Editing a nanobody against a Prevotella DUF4252 protein

The surface this nanobody covers on its target, a DUF4252 domain-containing protein from Prevotella, consists of several beta strands, their adjoining loops and a neighboring helix. The strands offer many hydrophobic side chains, while the helix and loops carry acidic ones.

Target sequence: MRTLFISLALLAVSMVAKAQNVESIFEQFRNHENVELVDVPKELLAFGLKASGNKDAQKWVDKIDHLRVLSLEEATKATKKEFQKAVEAFNWKGYDEMIKVNSEGSKVRIMTQGTNEIIKRLVIYTVEDDECAFVVIDGNIAPKDIDGIIESATSK

Starting nanobody: QLQLVESGGGLVQAGGSMRLSCAASQNYPISWMGWHRQAPGKQRELVAKIGLLNTEYADSVKGRFTISRDNTKNTVYLQMNSLKVEDTAVYYCAALRLLSGELYWGQGTQVTVSS

The predicted pose of the binder on its target:
């Protein structure tokens, strides 16, 4: 009995360790010096938007379930290089690349998970010295709404 | 600091055309860029903006103005056709940084449409 439960626990840990997920990026960097993590579930997001009086954001609040932001803007150059390697090595299987801005000195990737009609996860990252961040938005997002959702989720 | 450098503007006859340009001084990721205008005695209003996927126009300029974006240089253009006297205003470029959410404004350029 005890030996069987230990074997099942090891299998469960092995299965979790093989799964690629965005949580591993957040856990790797959340305790680095000058790295900021913002984690906003649906209830707090809706409350904050209503309190701000931003009526344009109300169109999208029901479509967002979770907002997570890892900001490395103030992190060391070594940490930013570590982050760049981590996102480049990340297994993006099951994601579609929606937008790739590859201009001189600016690299932005927008990755999506879901269907052509409903996006369940939107991942945005950039690895520039002045703007280094990893953003994950979970919800039920129509592609036509992405510009407005990004603006609402990242506006100050 | 991001600076927006506007060019174009000036005097044009009604029915004429003009093109405004705005370039960001640095190559940051930009969520949207666009144009607002302010006529004397009026509040600043949106003219057009271009995001990652979509564009938006004020009703008063639809079909006459076209916004476009050069993604390689963080530059936005406003082609203004069939200009009317009521289009006379100071035109301000604006840009929203993608992840910081900081909003930047240009110094403005005068557009004067004479009859």
């Amino acid at each position: 009995m005890r030996t069987l439960f230990i074997s099942l626990a090891l299998l469960a840990v092995s299965m979790v360790a093989k799964a690629q997920n965005v949580e591993s990026i957040f856990e790797q960097f959340r305790n680095h010096e000058n790295v900021e993590l913002v984690d906003v579930p649906k209830e707090l997001l809706a409350f904050g938007l209503k309190a701000s009086g931003n009526k344009d954001a109300q169109k999208w609040v029901d479509k967002i379930d979770h907002l997570r932001v890892l900001s490395l803007e103030e992190a060391t150059k070594a940490t930013k290089k570590e982050f760049q390697k981590a996102v480049e090595a990340f297994n993006w299987k099951g994601y579609d690349e929606m937008i790739k801005v590859n201009s001189e000195g600016s690299k932005v990737r927008i990755m999506t998970q879901g269907t052509n009609e409903i996006i369940k996860r939107l991942v945005i990252y950039t690895v520039e010295d002045d703007e280094c961040a990893f953003v994950v938005i979970d919800g039920n997002i129509a592609p036509k709404d992405i510009d407005g959702i990004i603006e609402s989720a990242t506006s100050k | 600091q991001l600076q927006l450098v506007e060019s174009g503007g000036g005097l044009v006859q009604a029915g004429g055309s003009m093109r405004l340009s705005c370039a960001a001084s640095q190559n940051y990721p930009i969520s949207w860029m666009g144009w607002h205008r302010q006529a004397p005695g009026k509040q600043r209003e949106l003219v057009a903006k271009i995001g990652l996927l979509n564009t938006e126009y004020a009703d008063s300029v639809k079909g006459r103005f076209t916004i476009s974006r050069d993604n390689t240089k963080n530059t936005v253009y406003l082609q203004m056709n069939s200009l009317k006297v009521e289009d006379t205003a100071v035109y301000y470029c604006a840009a929203l940084r993608l992840l910081s959410g900081e909003l930047y404004w240009g110094q403005g350029t005068q557009v004067t449409v004479s009859s």

All structures and binding outcomes here are computed rather than measured. Residues are numbered sequentially along each chain, not by an antibody scheme, and every edit is made to the nanobody, on the best design so far.

1. L52K puts lysine in CDR2, where leucine rests against target I99 and hydrogen-bonds through its backbone to target D147. In terms of predicted binding, this is a large step backward from the starting design. No reliable bound arrangement emerges, possibly because a charge is costly to bury beside the hydrophobic strands.

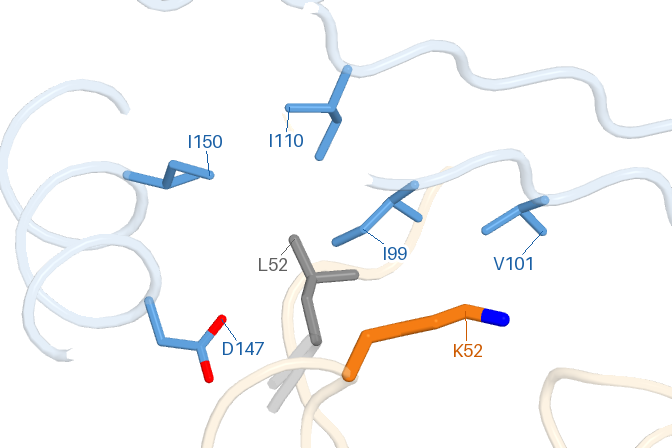
L52K laid onto the earlier design's pose, with the old side chain gray, the new one orange, and target residues including I99, I110 and D147 blue. Throughout, dashed lines are the polar contacts of just the one model drawn; the text follows the consensus of the predictions, so the two can differ.

2. S31H replaces a CDR1 serine that has no lasting contact with the target. The nanobody is predicted to bind more tightly, and S31H is carried forward. Histidine hydrogen-bonds to target D147 and lies against D147, I150 and E151. Reaching the helix probably outweighs losses elsewhere, including the contact between binder Y28 and target D130.

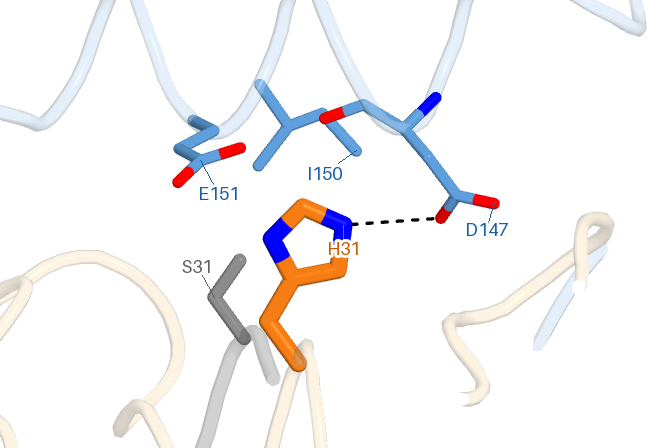
S31H beside target D147, I150 and E151.

3. L99E introduces an acid in CDR3, where leucine touches target T126 and T154. As far as modelled binding goes, the edit is highly detrimental and is dropped. The nanobody cannot be placed with confidence, perhaps because nearby target E128, D130 and E131 repel the glutamate.

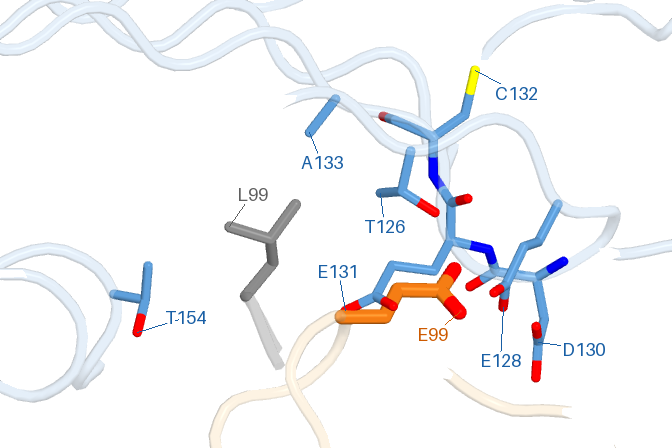
L99E laid onto the earlier design's pose, near target T126, E128, D130 and E131.

4. L52H swaps in histidine for a leucine that now touches target I99 and I110. With this edit, the nanobody is expected to hold the target far less firmly, so leucine stays. The model finds no convincing complex. Even uncharged, histidine has polar nitrogens that may lack partners on this patch.

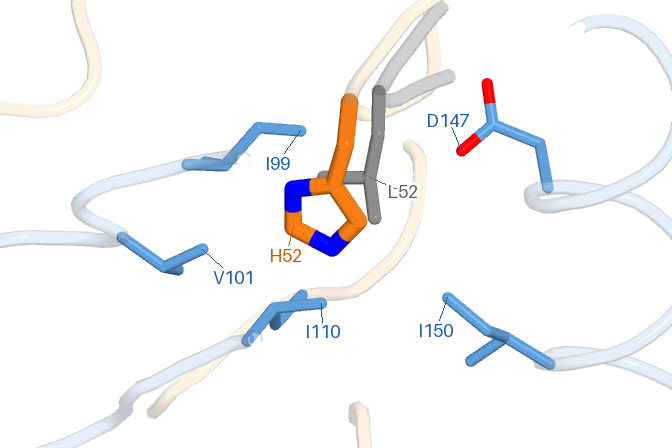
L52H among target I99, V101, I110 and I150.

5. L98R places arginine in CDR3, where leucine only grazes target V108, I110, I124, E131 and I150. For computed binding, this is a major setback from the best design so far, and it is discarded. The bound position becomes uncertain. Those light contacts are mostly hydrophobic, so the space probably cannot accommodate a long, charged side chain.

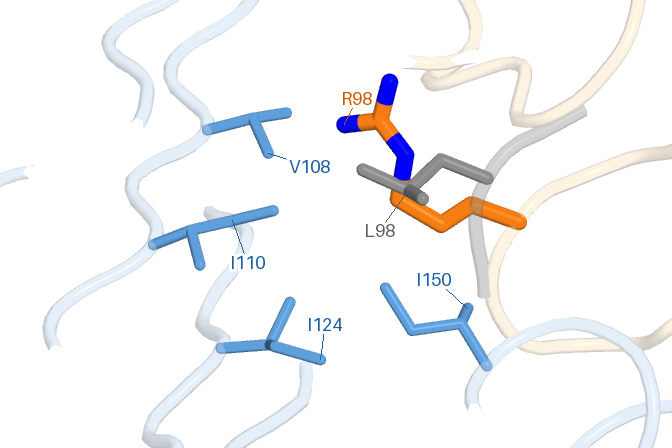
L98R near target V108, I110, I124 and I150.

6. L52F exchanges the leucine against target I99 and I110 for phenylalanine. The prediction is tighter binding, and L52F joins S31H in the best design so far. The ring keeps those contacts and adds target I150, while the backbone still bonds to D147. A larger nonpolar side chain likely fills the space between strands and helix more completely.

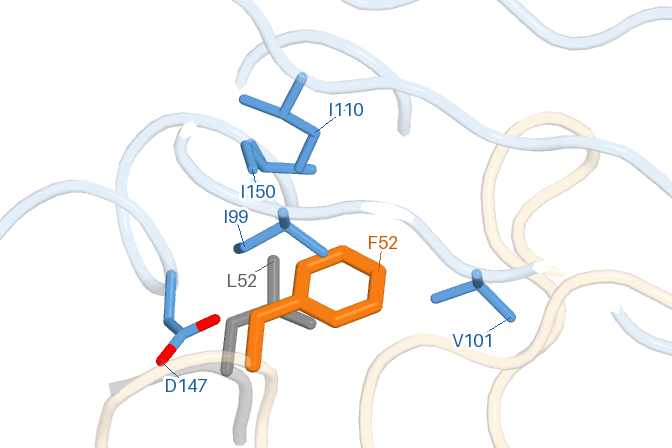
L52F with target I99, I110, D147 and I150.

7. Y28F removes the hydroxyl from a CDR1 tyrosine that just brushes target S106. As far as predicted binding goes, the edit is about neutral, and tyrosine stays. Phenylalanine only skims target S106, E128 and D130, suggesting that the hydroxyl contributes little at this stage.

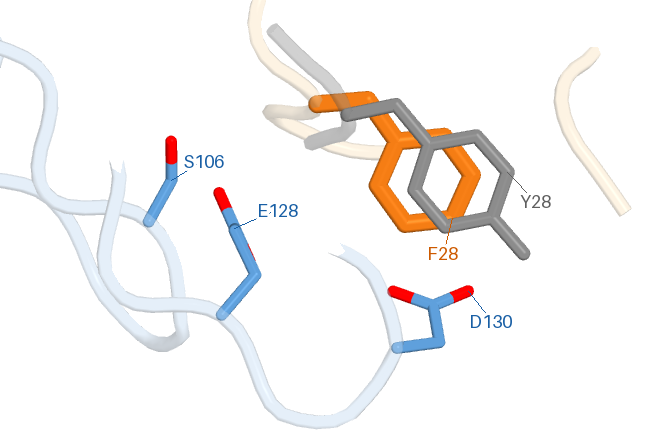
Y28F near target S106, E128 and D130.

8. R97K substitutes lysine for a CDR3 arginine that forms salt bridges with target D130 and E131. With R97K, the modelled nanobody holds on about as firmly, and arginine is retained. Lysine makes only glancing contact with target E131. A positive charge near this acidic loop may be enough, or the bridges may simply add little.

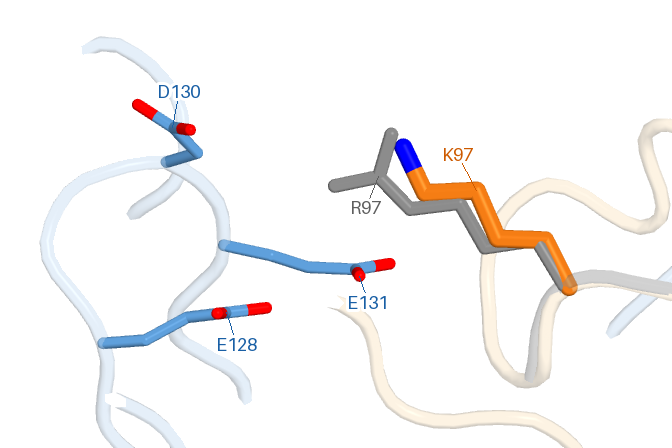
R97K beside target E128, D130 and E131.

9. F52G strips away the ring lying against target I99, I110 and I150. In terms of computed binding, this falls far below the best design so far and is rejected. No dependable pose is found. Glycine presumably leaves the hydrophobic patch unfilled and may also loosen CDR2.

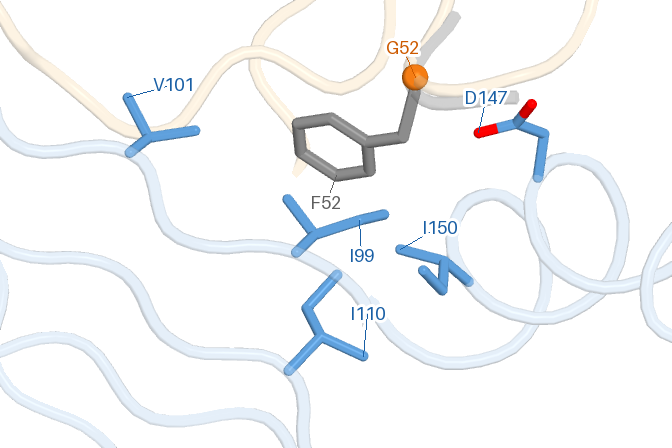
F52G laid onto the earlier design's pose, with target I99, I110 and I150.

10. H31N puts asparagine in place of the histidine that bonds to target D147 and touches I150 and E151. Predicted binding is much looser, so histidine remains. Asparagine scarcely reaches those residues, and binder W32 loses its packing against target D147. The shorter side chain seems to leave a gap that a salt bridge gained between binder K49 and target E151 cannot offset.

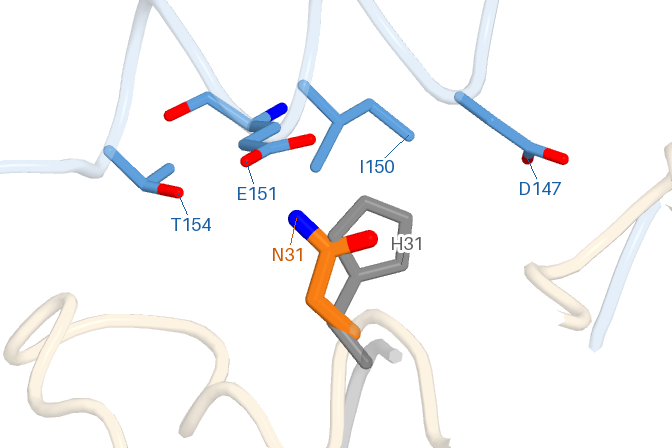
H31N with target D147, I150, E151 and T154.

11. L53R brings arginine into CDR2, where leucine contacts target M98, I99 and I146. For modelled binding, the edit is roughly neutral and is not kept. Arginine retains target M98 and the backbone hydrogen bond to D147, while binder F52 also gains contact with M98. The leucine's other packing appears replaceable.

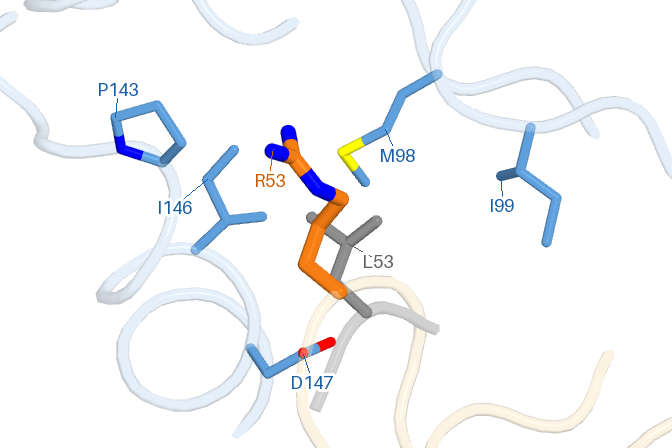
L53R near target M98, I99, I146 and D147.

12. H31R replaces the histidine against target D147, I150 and E151 with arginine. With this edit, the predicted hold is far weaker, and histidine stays. The model settles on no trustworthy complex. Although a positive charge might suit these acids, arginine is probably too long for the space.

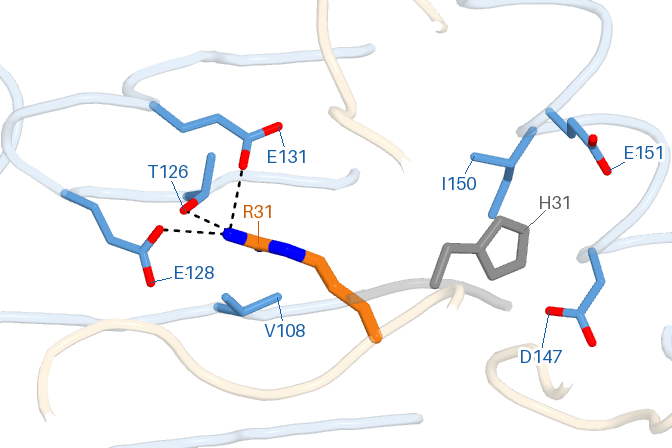
H31R with target residues including E131, D147, I150 and E151.

13. N54Y changes a CDR2 asparagine that touches target K144 and hydrogen-bonds to its backbone and to D147. In terms of expected binding, this is a step backward, and it is set aside. Tyrosine keeps only the bond from its own backbone to target D147. The bulky ring likely cannot reproduce the small amide's bonding geometry.

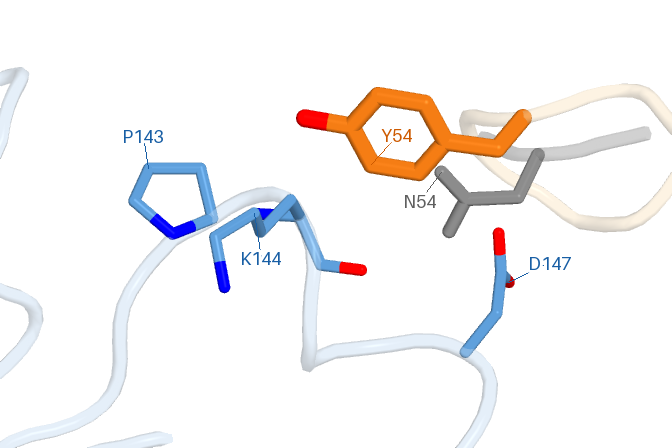
N54Y beside target P143, K144 and D147.

14. P29E puts glutamate in CDR1, where proline sits against target V108 and E128. This design is computed to bind much like the best design so far, which keeps proline. Glutamate still touches target V108 and hydrogen-bonds to S106, but it also approaches the negative E131. The new bond and the repulsion may cancel.

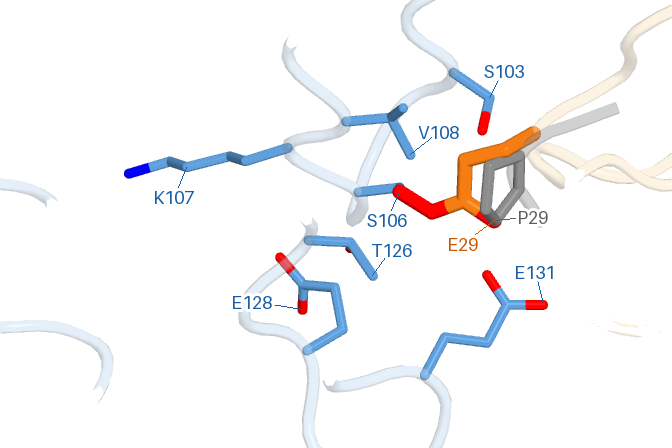
P29E near target S106, V108, E128 and E131.

15. L99N trades the leucine touching target T126, A133 and T154 for asparagine. As far as predicted binding goes, it makes little difference, and leucine stays. Asparagine hydrogen-bonds to target T126 and contacts E131. These interactions plausibly make up for lost packing without the charge that glutamate brings.

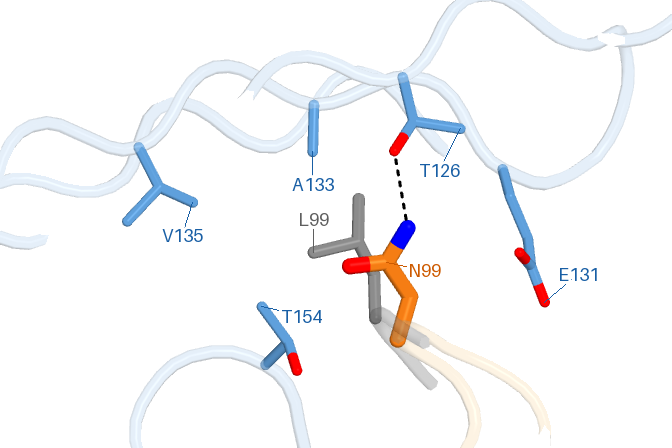
L99N with target T126, E131, A133 and T154.

16. L99W replaces that same leucine, against target T126, A133 and T154, with tryptophan. With L99W, the nanobody is predicted to hold the target more firmly, and the edit is carried forward. Tryptophan spreads over target I124, T126, E131, A133 and V135 and hydrogen-bonds to T126. It probably benefits from combining broad packing with an uncharged hydrogen-bond donor.

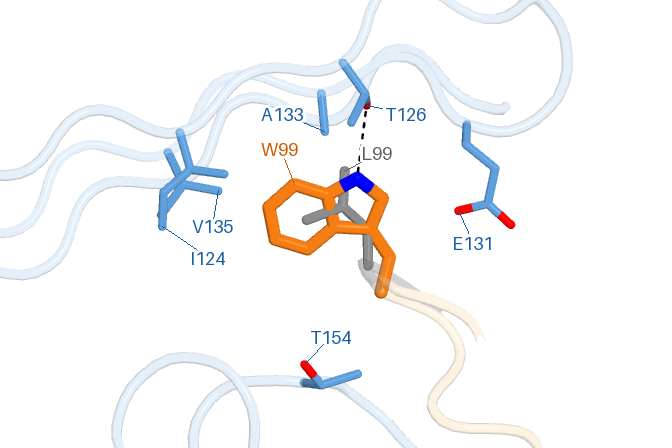
L99W among target I124, T126, E131, A133 and V135.

17. H31K substitutes lysine for the histidine bonded to target D147 and nestled against I150 and E151. In terms of modelled binding, this is a steep drop from the best design so far, which stands. Lysine bonds to target T154 and the backbone of E151, while binder W32 loses its contacts with target D147 and E151. The new bonds apparently cannot replace the ring's fit.

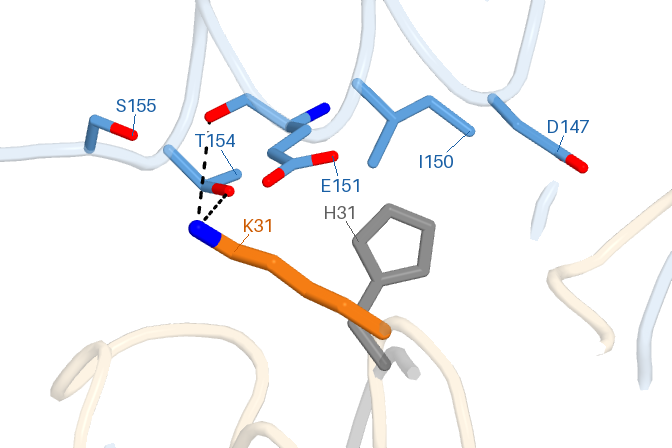
H31K near target D147, I150, E151 and T154.

18. H31N, now in a nanobody carrying W99, again removes the histidine that contacts target D147, I150 and E151. The design is predicted to bind more loosely and is not kept. Asparagine rests only on target E151, and binder W32 again loses target D147. The likely cause is still short reach, though the contacts do not clearly explain why the penalty is milder than in design 10.

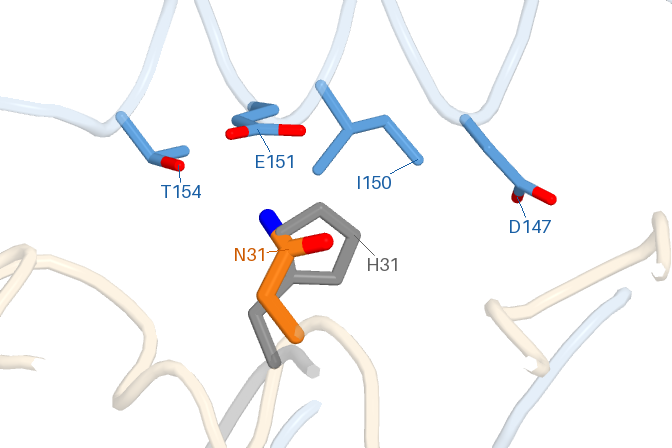
H31N beside target D147, I150, E151 and T154.

The best overall is design 16, which combines S31H, L52F and L99W. It has a confidently modelled interface and is predicted to bind far better than the start.

Final nanobody: QLQLVESGGGLVQAGGSMRLSCAASQNYPIHWMGWHRQAPGKQRELVAKIGFLNTEYADSVKGRFTISRDNTKNTVYLQMNSLKVEDTAVYYCAALRLWSGELYWGQGTQVTVSS

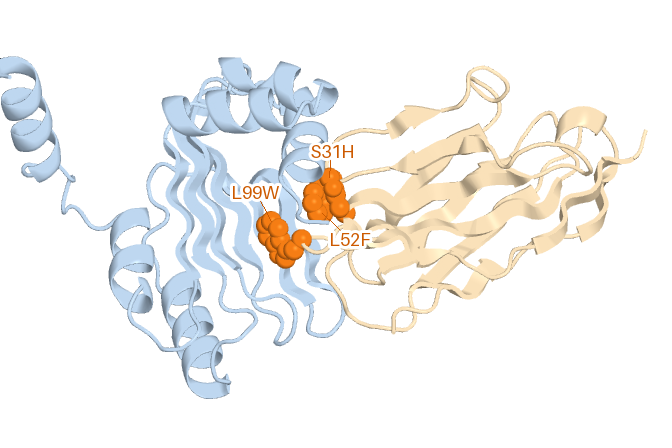
The final complex, with the target pale blue, the nanobody pale orange, and the side chains from S31H, L52F and L99W as orange spheres.

Against this target, the predictions favor a ring in each CDR. Binder position 31 prefers histidine against target D147, I150 and E151. Position 52 prefers a large nonpolar side chain, with phenylalanine covering target I99, V101, I110 and I150. Position 99 accepts leucine or asparagine but does best with tryptophan across the strands around target T126. Binder N54 and L98 look worth keeping, though each faces only one alternative, whereas positions 28, 29, 53 and 97 tolerate the edits tried.

The predictions disfavor polar side chains or glycine at binder position 52, arginine at 98, glutamate at 99 and tyrosine at 54. They also argue against serine, asparagine, lysine or arginine at 31, where fitting the helix seems to matter more than complementing its charge.